# Mutating a minibinder against a Variovorax AraC family regulator

The surface covered by this binder was a largely nonpolar patch, formed by an aromatic- and glycine-bearing helix, nearby proline-containing loops and part of a strand. It belonged to an AraC family transcriptional regulator from an unclassified Variovorax, and the sequence used may represent just one domain of that protein.

Target sequence: MNPLRQHHHAVAVAGLSARTTNADEANPATGRIPALWGRFFGENVMGTTPHRDPAEMRNFGVYSNYESDAQGAFDVTAGVAVTEGATVQIEPGDYLVFEAHGPMPYAVVAAWAAAWQYFEAHPEIKRRYVSDFEAYTSPISATVHVGVD

Starting sequence of the 73-residue minibinder: SPSEARYILLMMVAYYYLEKLEAEGNDELKKELEKLIKEARKGDEESIDKLAEFFIKNFPDFEEIRESREYLQ

Folding the sequences together gives this model.
Amino acid sequence: MNPLRQHHHAVAVAGLSARTTNADEANPATGRIPALWGRFFGENVMGTTPHRDPAEMRNFGVYSNYESDAQGAFDVTAGVAVTEGATVQIEPGDYLVFEAHGPMPYAVVAAWAAAWQYFEAHPEIKRRYVSDFEAYTSPISATVHVGVD
Amino acid sequence: SPSEARYILLMMVAYYYLEKLEAEGNDELKKELEKLIKEARKGDEESIDKLAEFFIKNFPDFEEIRESREYLQ
């Protein structure tokens, strides 16, 4: 798979957040991301968040506040785009974009795996570890955006 | 967990269909779906099952979404 390189402008996102590690997420007993999304829907974040941006109706999973690299802790935010009151920002810059087709969450898990394989095969391309995100278009369609130098 | 994954997927589908009904101007089905979503937020199996039954009845493309999930087992 050859991902597209795209420049993205900043996107202000508001939602629910948790702090985790990839090691914790690999184990269902310690993973926090599924429960975060359960809360996102159960608390009706889509319907109750003030100042939603009418031009951006996708849901976002935003990865941010990286302690270091893939080995360290990071924040995950399940949220929506807003014009005011952001709790996290998708940082502007260049991203490699990996498509996820199929039922969630398995499609985005596969897209992340494809991203990992791509970076392993292309060591000249460095992840930035500032922000990464998932943009969900439908229950079977999303994109994974990985920040790069 | 499997039940948590099912909850998350069906809620994603619910809001997706709510948006489609709003765009189509189908106020009757939209109101019915809003009530089902409100109950489903409780997370109980019965409310989630009713939501899935509503999709089966009213949205032909839901079968495609279901088949994608079955493909992954």

The binder's first helix supplied most of the starting interface, lying across target residues Pro34, Trp37, Gly38 and Phe41 and extending to Met104 and Pro139. Its second helix reached the loop at target Asn44, and its fourth met target Pro103, Tyr106 and Ile140.

All structures here were computed, and every verdict on binding came from a prediction of the interface rather than a measurement. Each trial made one mutation in the baseline, meaning the best design up to that point.

## Trial 1: M11Q

M11Q, in the binder's first helix, came out far behind the starting design in the prediction. Met11 had rested against the ring of target Phe41. With glutamine, the complex could not be modelled reliably, so its contacts could not be interpreted. The two side chains are similar in length, but glutamine ends in a polar amide, which was probably a poor partner for an aromatic surface. The baseline kept methionine.

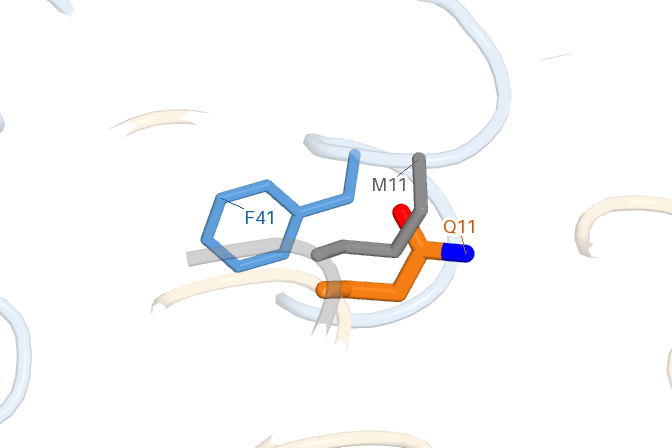
The M11Q site beside target Phe41, with the old side chain in gray, the new one in orange and target residues in blue. Dashes in these pictures mark polar contacts in a single prediction; the text counts only contacts that most of the models share.

## Trial 2: L9V

The prediction put L9V behind the baseline. Leu9, also in the first helix, had only grazed target Met104 and Pro139, and the shorter valine grazed Met104 alone. Elsewhere, binder Ile65 picked up Pro139, but binder Met12 lost target Tyr136 and binder Leu72 lost target Tyr106. Shortening a side chain that was already almost out of reach may have loosened the surrounding fit. Valine was dropped.

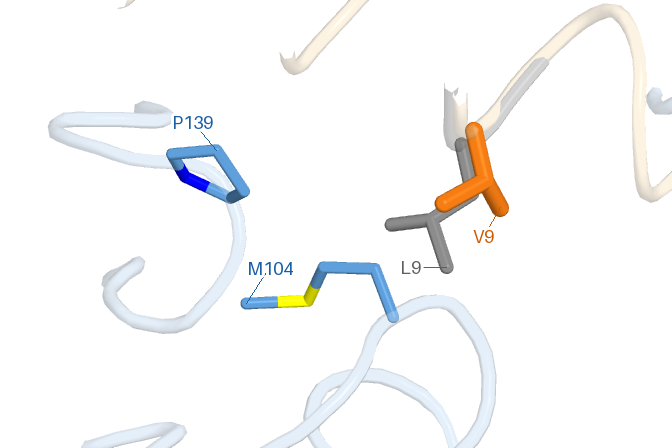
The L9V mutation with target Met104 and Pro139.

## Trial 3: L9F

With L9F, the design came out ahead in the prediction. In place of leucine's marginal contacts, phenylalanine settled against target Pro103, although binder Ile65 lost touch with target Ile140. Aromatic rings sit well against the nonpolar ring of proline, and the larger side chain probably spanned a gap that leucine and valine had left open. L9F was carried forward into the baseline.

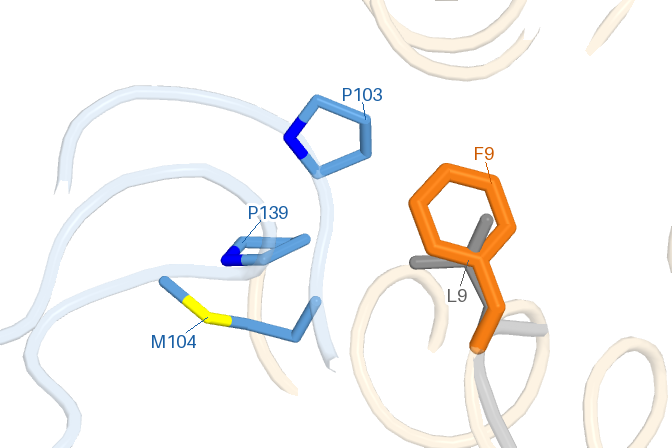
The L9F mutation with target Pro103, Met104 and Pro139.

## Trial 4: E4L

E4L moved ahead of the L9F baseline in the prediction. In that baseline, Glu4, near the start of the binder's first helix, lay against target Pro34 and Ala35, and leucine touched the same residues. The likely difference was therefore chemical: neither target side chain can pair with a carboxylate, whereas both can share a nonpolar surface with leucine. The baseline became E4L/L9F.

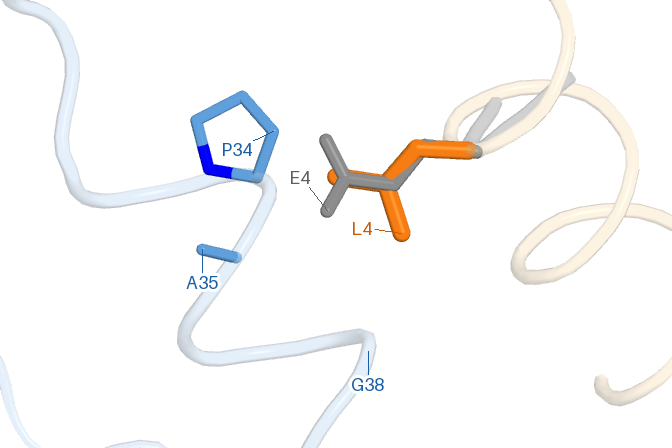
The E4L mutation with target Pro34, Ala35 and Gly38.

## Trial 5: Y15Q

Y15Q came out about level with the baseline in the prediction. Tyr15, farther along the first helix, had contacted target Phe41 and Met46. Glutamine kept only Met46, while binder Ile65 regained target Ile140. Either the ring's contact with Phe41 contributed little or the distant gain offset its loss. With no predicted advantage to the change, tyrosine stayed.

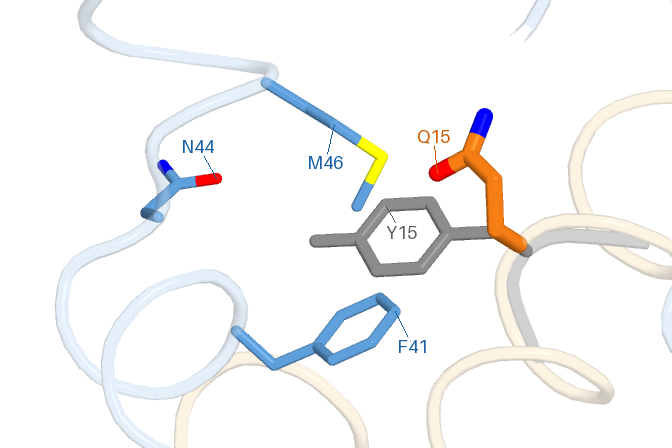
The Y15Q mutation with target Phe41, Asn44 and Met46.

## Trial 6: R41W

In the binder's second helix, R41W fell far behind in the prediction. Arg41 had lain against target Gly42 and Asn44 and formed a hydrogen bond to Asn44. Tryptophan still touched the asparagine but lost both the bond and the glycine contact. Its rigid ring system apparently could not reproduce the fit of a long, flexible side chain with a polar tip. The mutation was discarded.

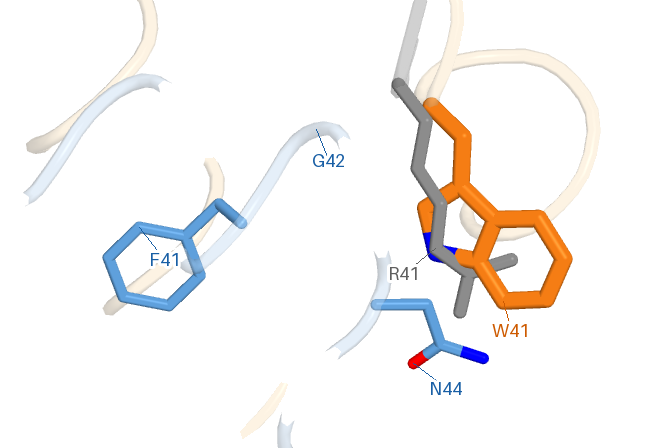
The binder's R41W mutation with target Phe41, Gly42 and Asn44.

## Trial 7: Y7K

Y7K left the design behind the baseline in the prediction. In the baseline, Tyr7 of the first helix covered target Gly38, touched target Phe41 and made a hydrogen bond to the backbone of target Gly42. Lysine held no stable contact with the target. Glycines leave a flat, exposed stretch on a helix, which probably suited a hydroxyl-bearing ring better than a mobile, charged chain. Tyrosine was retained.

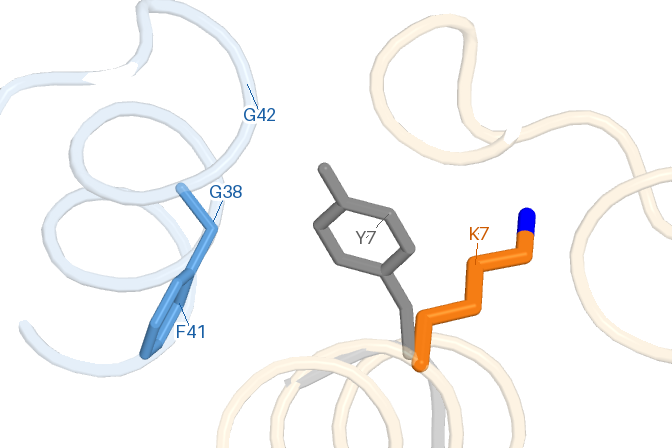
The Y7K mutation with target Gly38, Phe41 and Gly42.

## Trial 8: R41K

The prediction placed R41K far behind the baseline. Lysine preserved the positive charge of binder Arg41 and still touched target Asn44, but the hydrogen bond and the contact with target Gly42 disappeared. Binder Ser68 gained a contact with target Pro103. Charge alone was evidently insufficient, which suggested that the reach and flat shape of arginine's guanidinium group mattered. Arginine remained in the baseline.

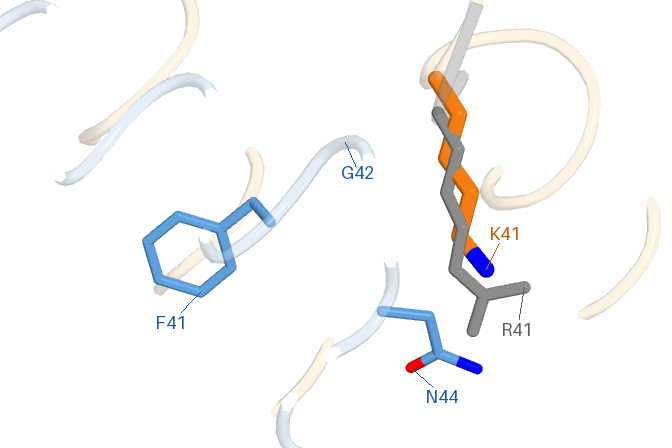
The binder's R41K mutation with target Phe41, Gly42 and Asn44.

## Trial 9: M11Y

M11Y finished far behind in the prediction. Like methionine, tyrosine contacted target Phe41, but its neighbors in the binder were disturbed. Tyr7 lost Phe41 and its hydrogen bond to the target's Gly42 backbone, and Ile8 lost target Gly38, although the more distant Leu72 gained target Gly102. Together with M11Q, this suggested that the site needed a side chain both nonpolar and slender enough to share Phe41 with its neighbors. Met11 was kept.

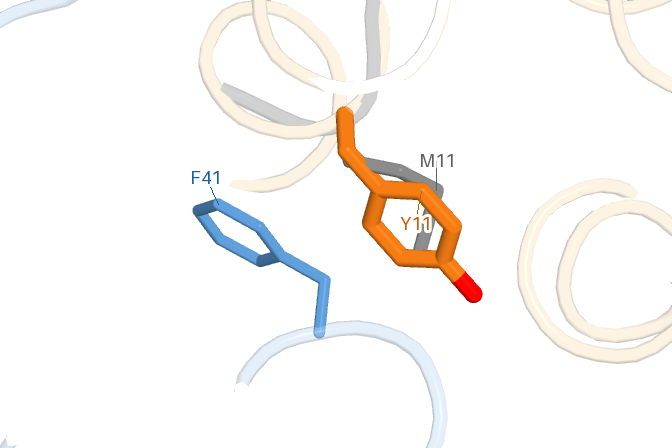
The M11Y mutation beside target Phe41.

## Trial 10: F9Y

F9Y came out neither ahead nor behind in the prediction. Binder Phe9 contacted target Pro103 and Pro139 in the current baseline, and tyrosine added Met104 and Ile140. Contacts also shifted in the later part of the binder: Glu63 gained Ile140 and Glu64 gained both Pro139 and Ile140, while Arg69 lost Pro103 and Tyr106 and Leu72 lost Pro103. These gains and losses may have cancelled. Either ring appeared acceptable, and phenylalanine stayed.

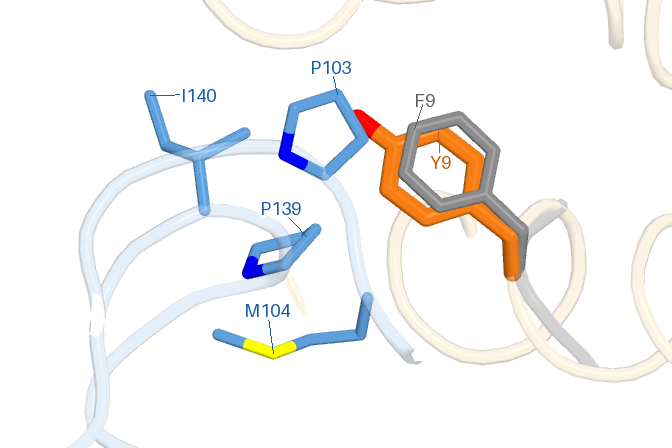
The F9Y mutation with target Pro103, Met104, Pro139 and Ile140.

## Trial 11: M12L

With M12L, the design dropped far behind in the prediction. Met12, in the binder's first helix, reached target Phe41, Met104 and Pro139, bridging the helical side of the site and its loops. Leucine touched the same residues, so the contacts did not explain the result. One possibility was that a branched side chain fitted this space less comfortably than methionine's unbranched one. The baseline was unchanged.

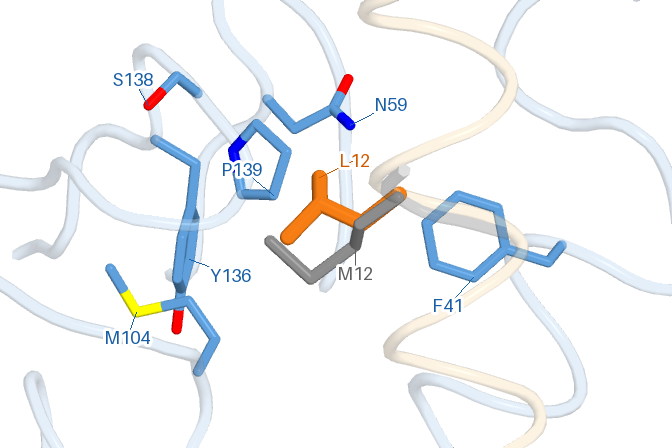
The M12L mutation with target Phe41, Asn59, Met104, Tyr136, Ser138 and Pro139.

## Trial 12: L72F

L72F kept pace with the baseline in the prediction. Leu72, at the end of the binder's fourth helix, contacted target Pro103 and Tyr106. Phenylalanine did the same, and binder Ser68 also came into contact with Pro103. The site seemed to have room for a ring without rewarding it, perhaps because leucine already covered the useful surface. Leucine was retained.

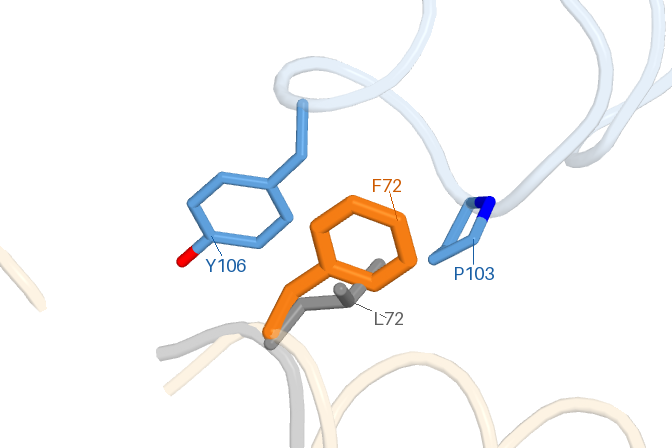
The L72F mutation with target Pro103 and Tyr106.

## Trial 13: R41Y

R41Y came out far behind in the prediction. Like binder Arg41, tyrosine both touched target Asn44 and formed a hydrogen bond to it, but it did not contact target Gly42. Binder Ser68 again gained target Pro103. A hydrogen bond to the asparagine was thus not enough, and arginine's predicted advantage probably also involved the way it lay against the glycine. Tyrosine was not adopted.

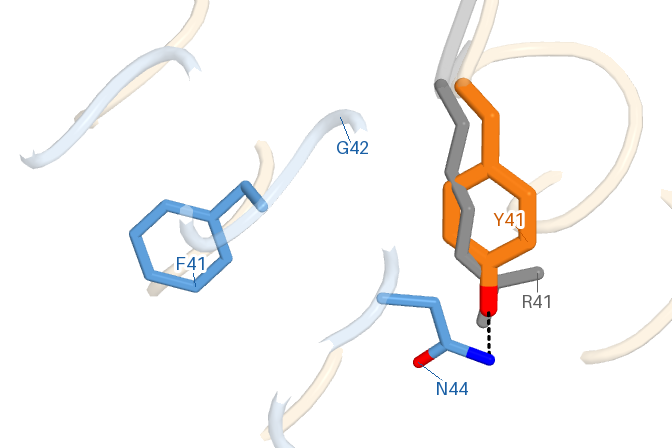
The binder's R41Y mutation with target Phe41, Gly42 and Asn44.

## Trial 14: R41L

Far behind the baseline was also where the prediction put R41L. Leucine touched target Asn44 but had no polar group with which to bond to it, and it missed target Gly42. Binder Ser68 once more met target Pro103. Aromatic, charged and aliphatic replacements had now all lost the glycine contact, consistent with a need for arginine's particular combination of length, shape and polarity. Arg41 stayed in the binder.

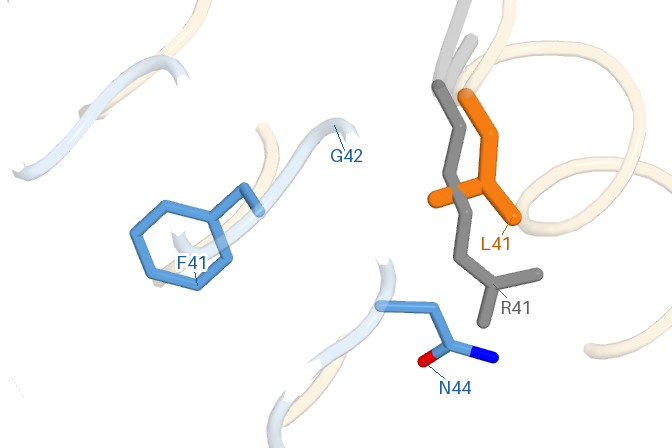
The binder's R41L mutation with target Phe41, Gly42 and Asn44.

## Trial 15: L72Y

The prediction showed L72Y roughly even with the baseline. Tyrosine preserved leucine's contacts with target Pro103 and Tyr106, while the binder's terminal Gln73 lost Tyr106. As with phenylalanine, the extra bulk made little predicted difference, suggesting a fairly open site that accepted several large side chains. The baseline kept Leu72.

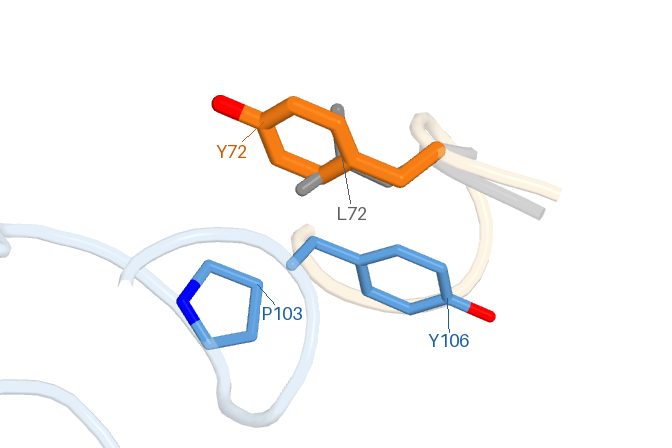
The L72Y mutation with target Pro103 and Tyr106.

## Trial 16: Y7A

Y7A trailed far behind the baseline in the prediction. Alanine made no lasting contact with the target, giving up tyrosine's hold on Gly38 and Phe41 and its hydrogen bond to the Gly42 backbone. Binder Gln73 also lost target Tyr106. Because alanine introduced no charge, the result suggested that losing tyrosine's interactions was costly in itself, as it had probably been with lysine. The mutation was set aside.

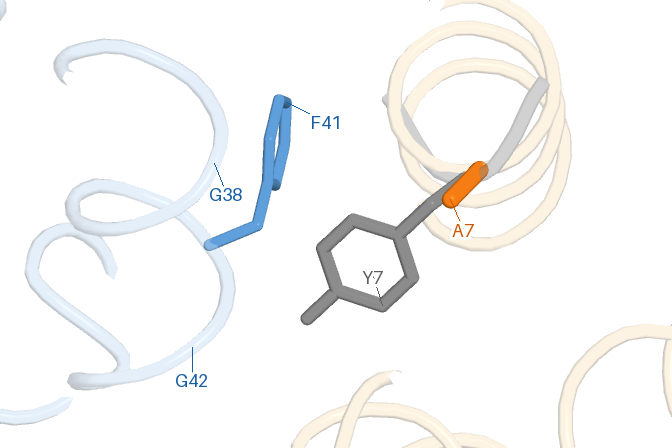
The Y7A mutation with target Gly38, Phe41 and Gly42.

## Trial 17: M12W

For M12W, the predicted outcome was far behind the baseline. Tryptophan kept methionine's contacts with target Phe41, Met104 and Pro139 and added Trp37, Asn59 and Tyr136. However, binder Ile8 lost target Gly38 and Phe41, and binder Leu72 lost target Pro103. The large ring may have wedged its neighbors away from the surface. Taken with M12L, this pointed to a site sensitive to side-chain shape, and methionine remained.

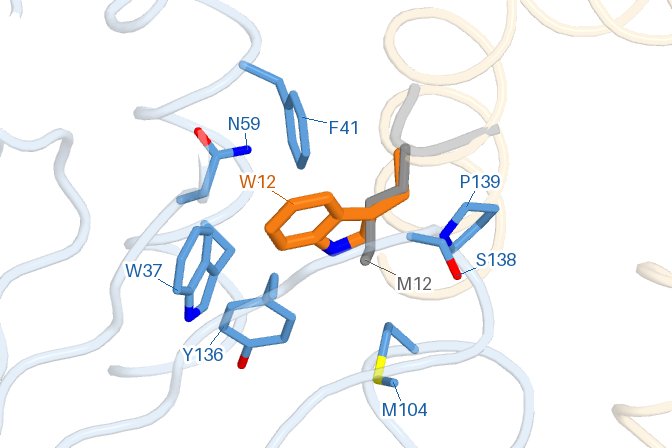
The M12W mutation with target Trp37, Phe41, Asn59, Met104, Tyr136, Ser138 and Pro139.

## Trial 18: L4F

L4F came out behind the baseline in the prediction. Phenylalanine kept leucine's contacts with target Pro34 and Ala35 and extended to Gly38. Binder Ala5 gained target Pro105, and binder Phe9 gained target Met104 and Ile140. Binder Tyr7, however, lost Gly38, Phe41 and its hydrogen bond to the Gly42 backbone. The new ring probably intruded on the space that tyrosine needed, and Leu4 was kept.

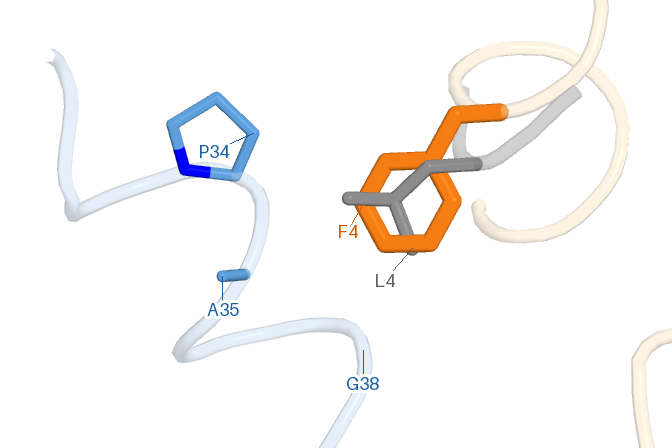
The L4F mutation with target Pro34, Ala35 and Gly38.

## The final design: E4L/L9F

The best design overall was E4L/L9F. It came out far ahead of the starting design in the prediction, and its interface was modelled with confidence.

Final binder sequence: SPSLARYIFLMMVAYYYLEKLEAEGNDELKKELEKLIKEARKGDEESIDKLAEFFIKNFPDFEEIRESREYLQ

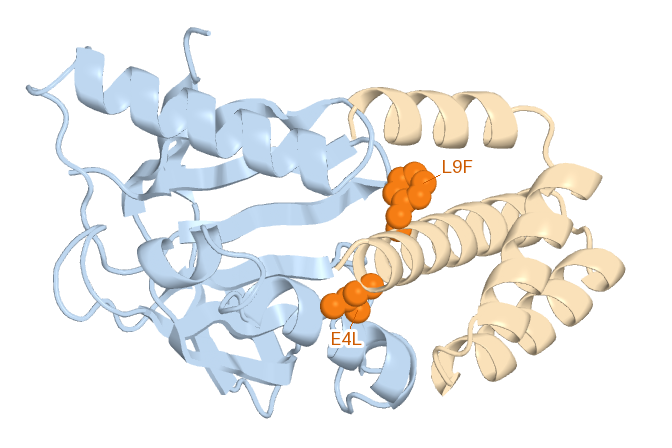
The final complex, with the target in pale blue, the binder in pale orange and the side chains changed by E4L/L9F as orange spheres.

## What this target wants from a binder

The predictions favored a first helix with closely fitted, mostly nonpolar side chains. Binder position 4 did best with a medium-sized hydrophobic residue, leucine, against target Pro34 and Ala35. Position 9 preferred an aromatic ring, phenylalanine or tyrosine, against target Pro103 and Pro139. Positions 11 and 12 favored slender, flexible methionines around target Phe41. Binder Ile8, Val13 and Tyr16 also lined this face but were never varied.

Polar interactions were favored where they came with a close fit. Binder Tyr7 covered target Gly38 while bonding to the Gly42 backbone, and binder Arg41 lay against Gly42 while bonding to Asn44. No replacement tried matched either. The binder was more forgiving at position 15, which accepted glutamine, and at position 72, where leucine, phenylalanine and tyrosine were comparable.

The predictions argued against glutamate at position 4, glutamine at 11, valine at 9, and even the seemingly conservative M12L and R41K. They also disfavored bulky rings at positions 4, 11 and 12, where the added size came at the expense of contacts made by binder Tyr7 or Ile8.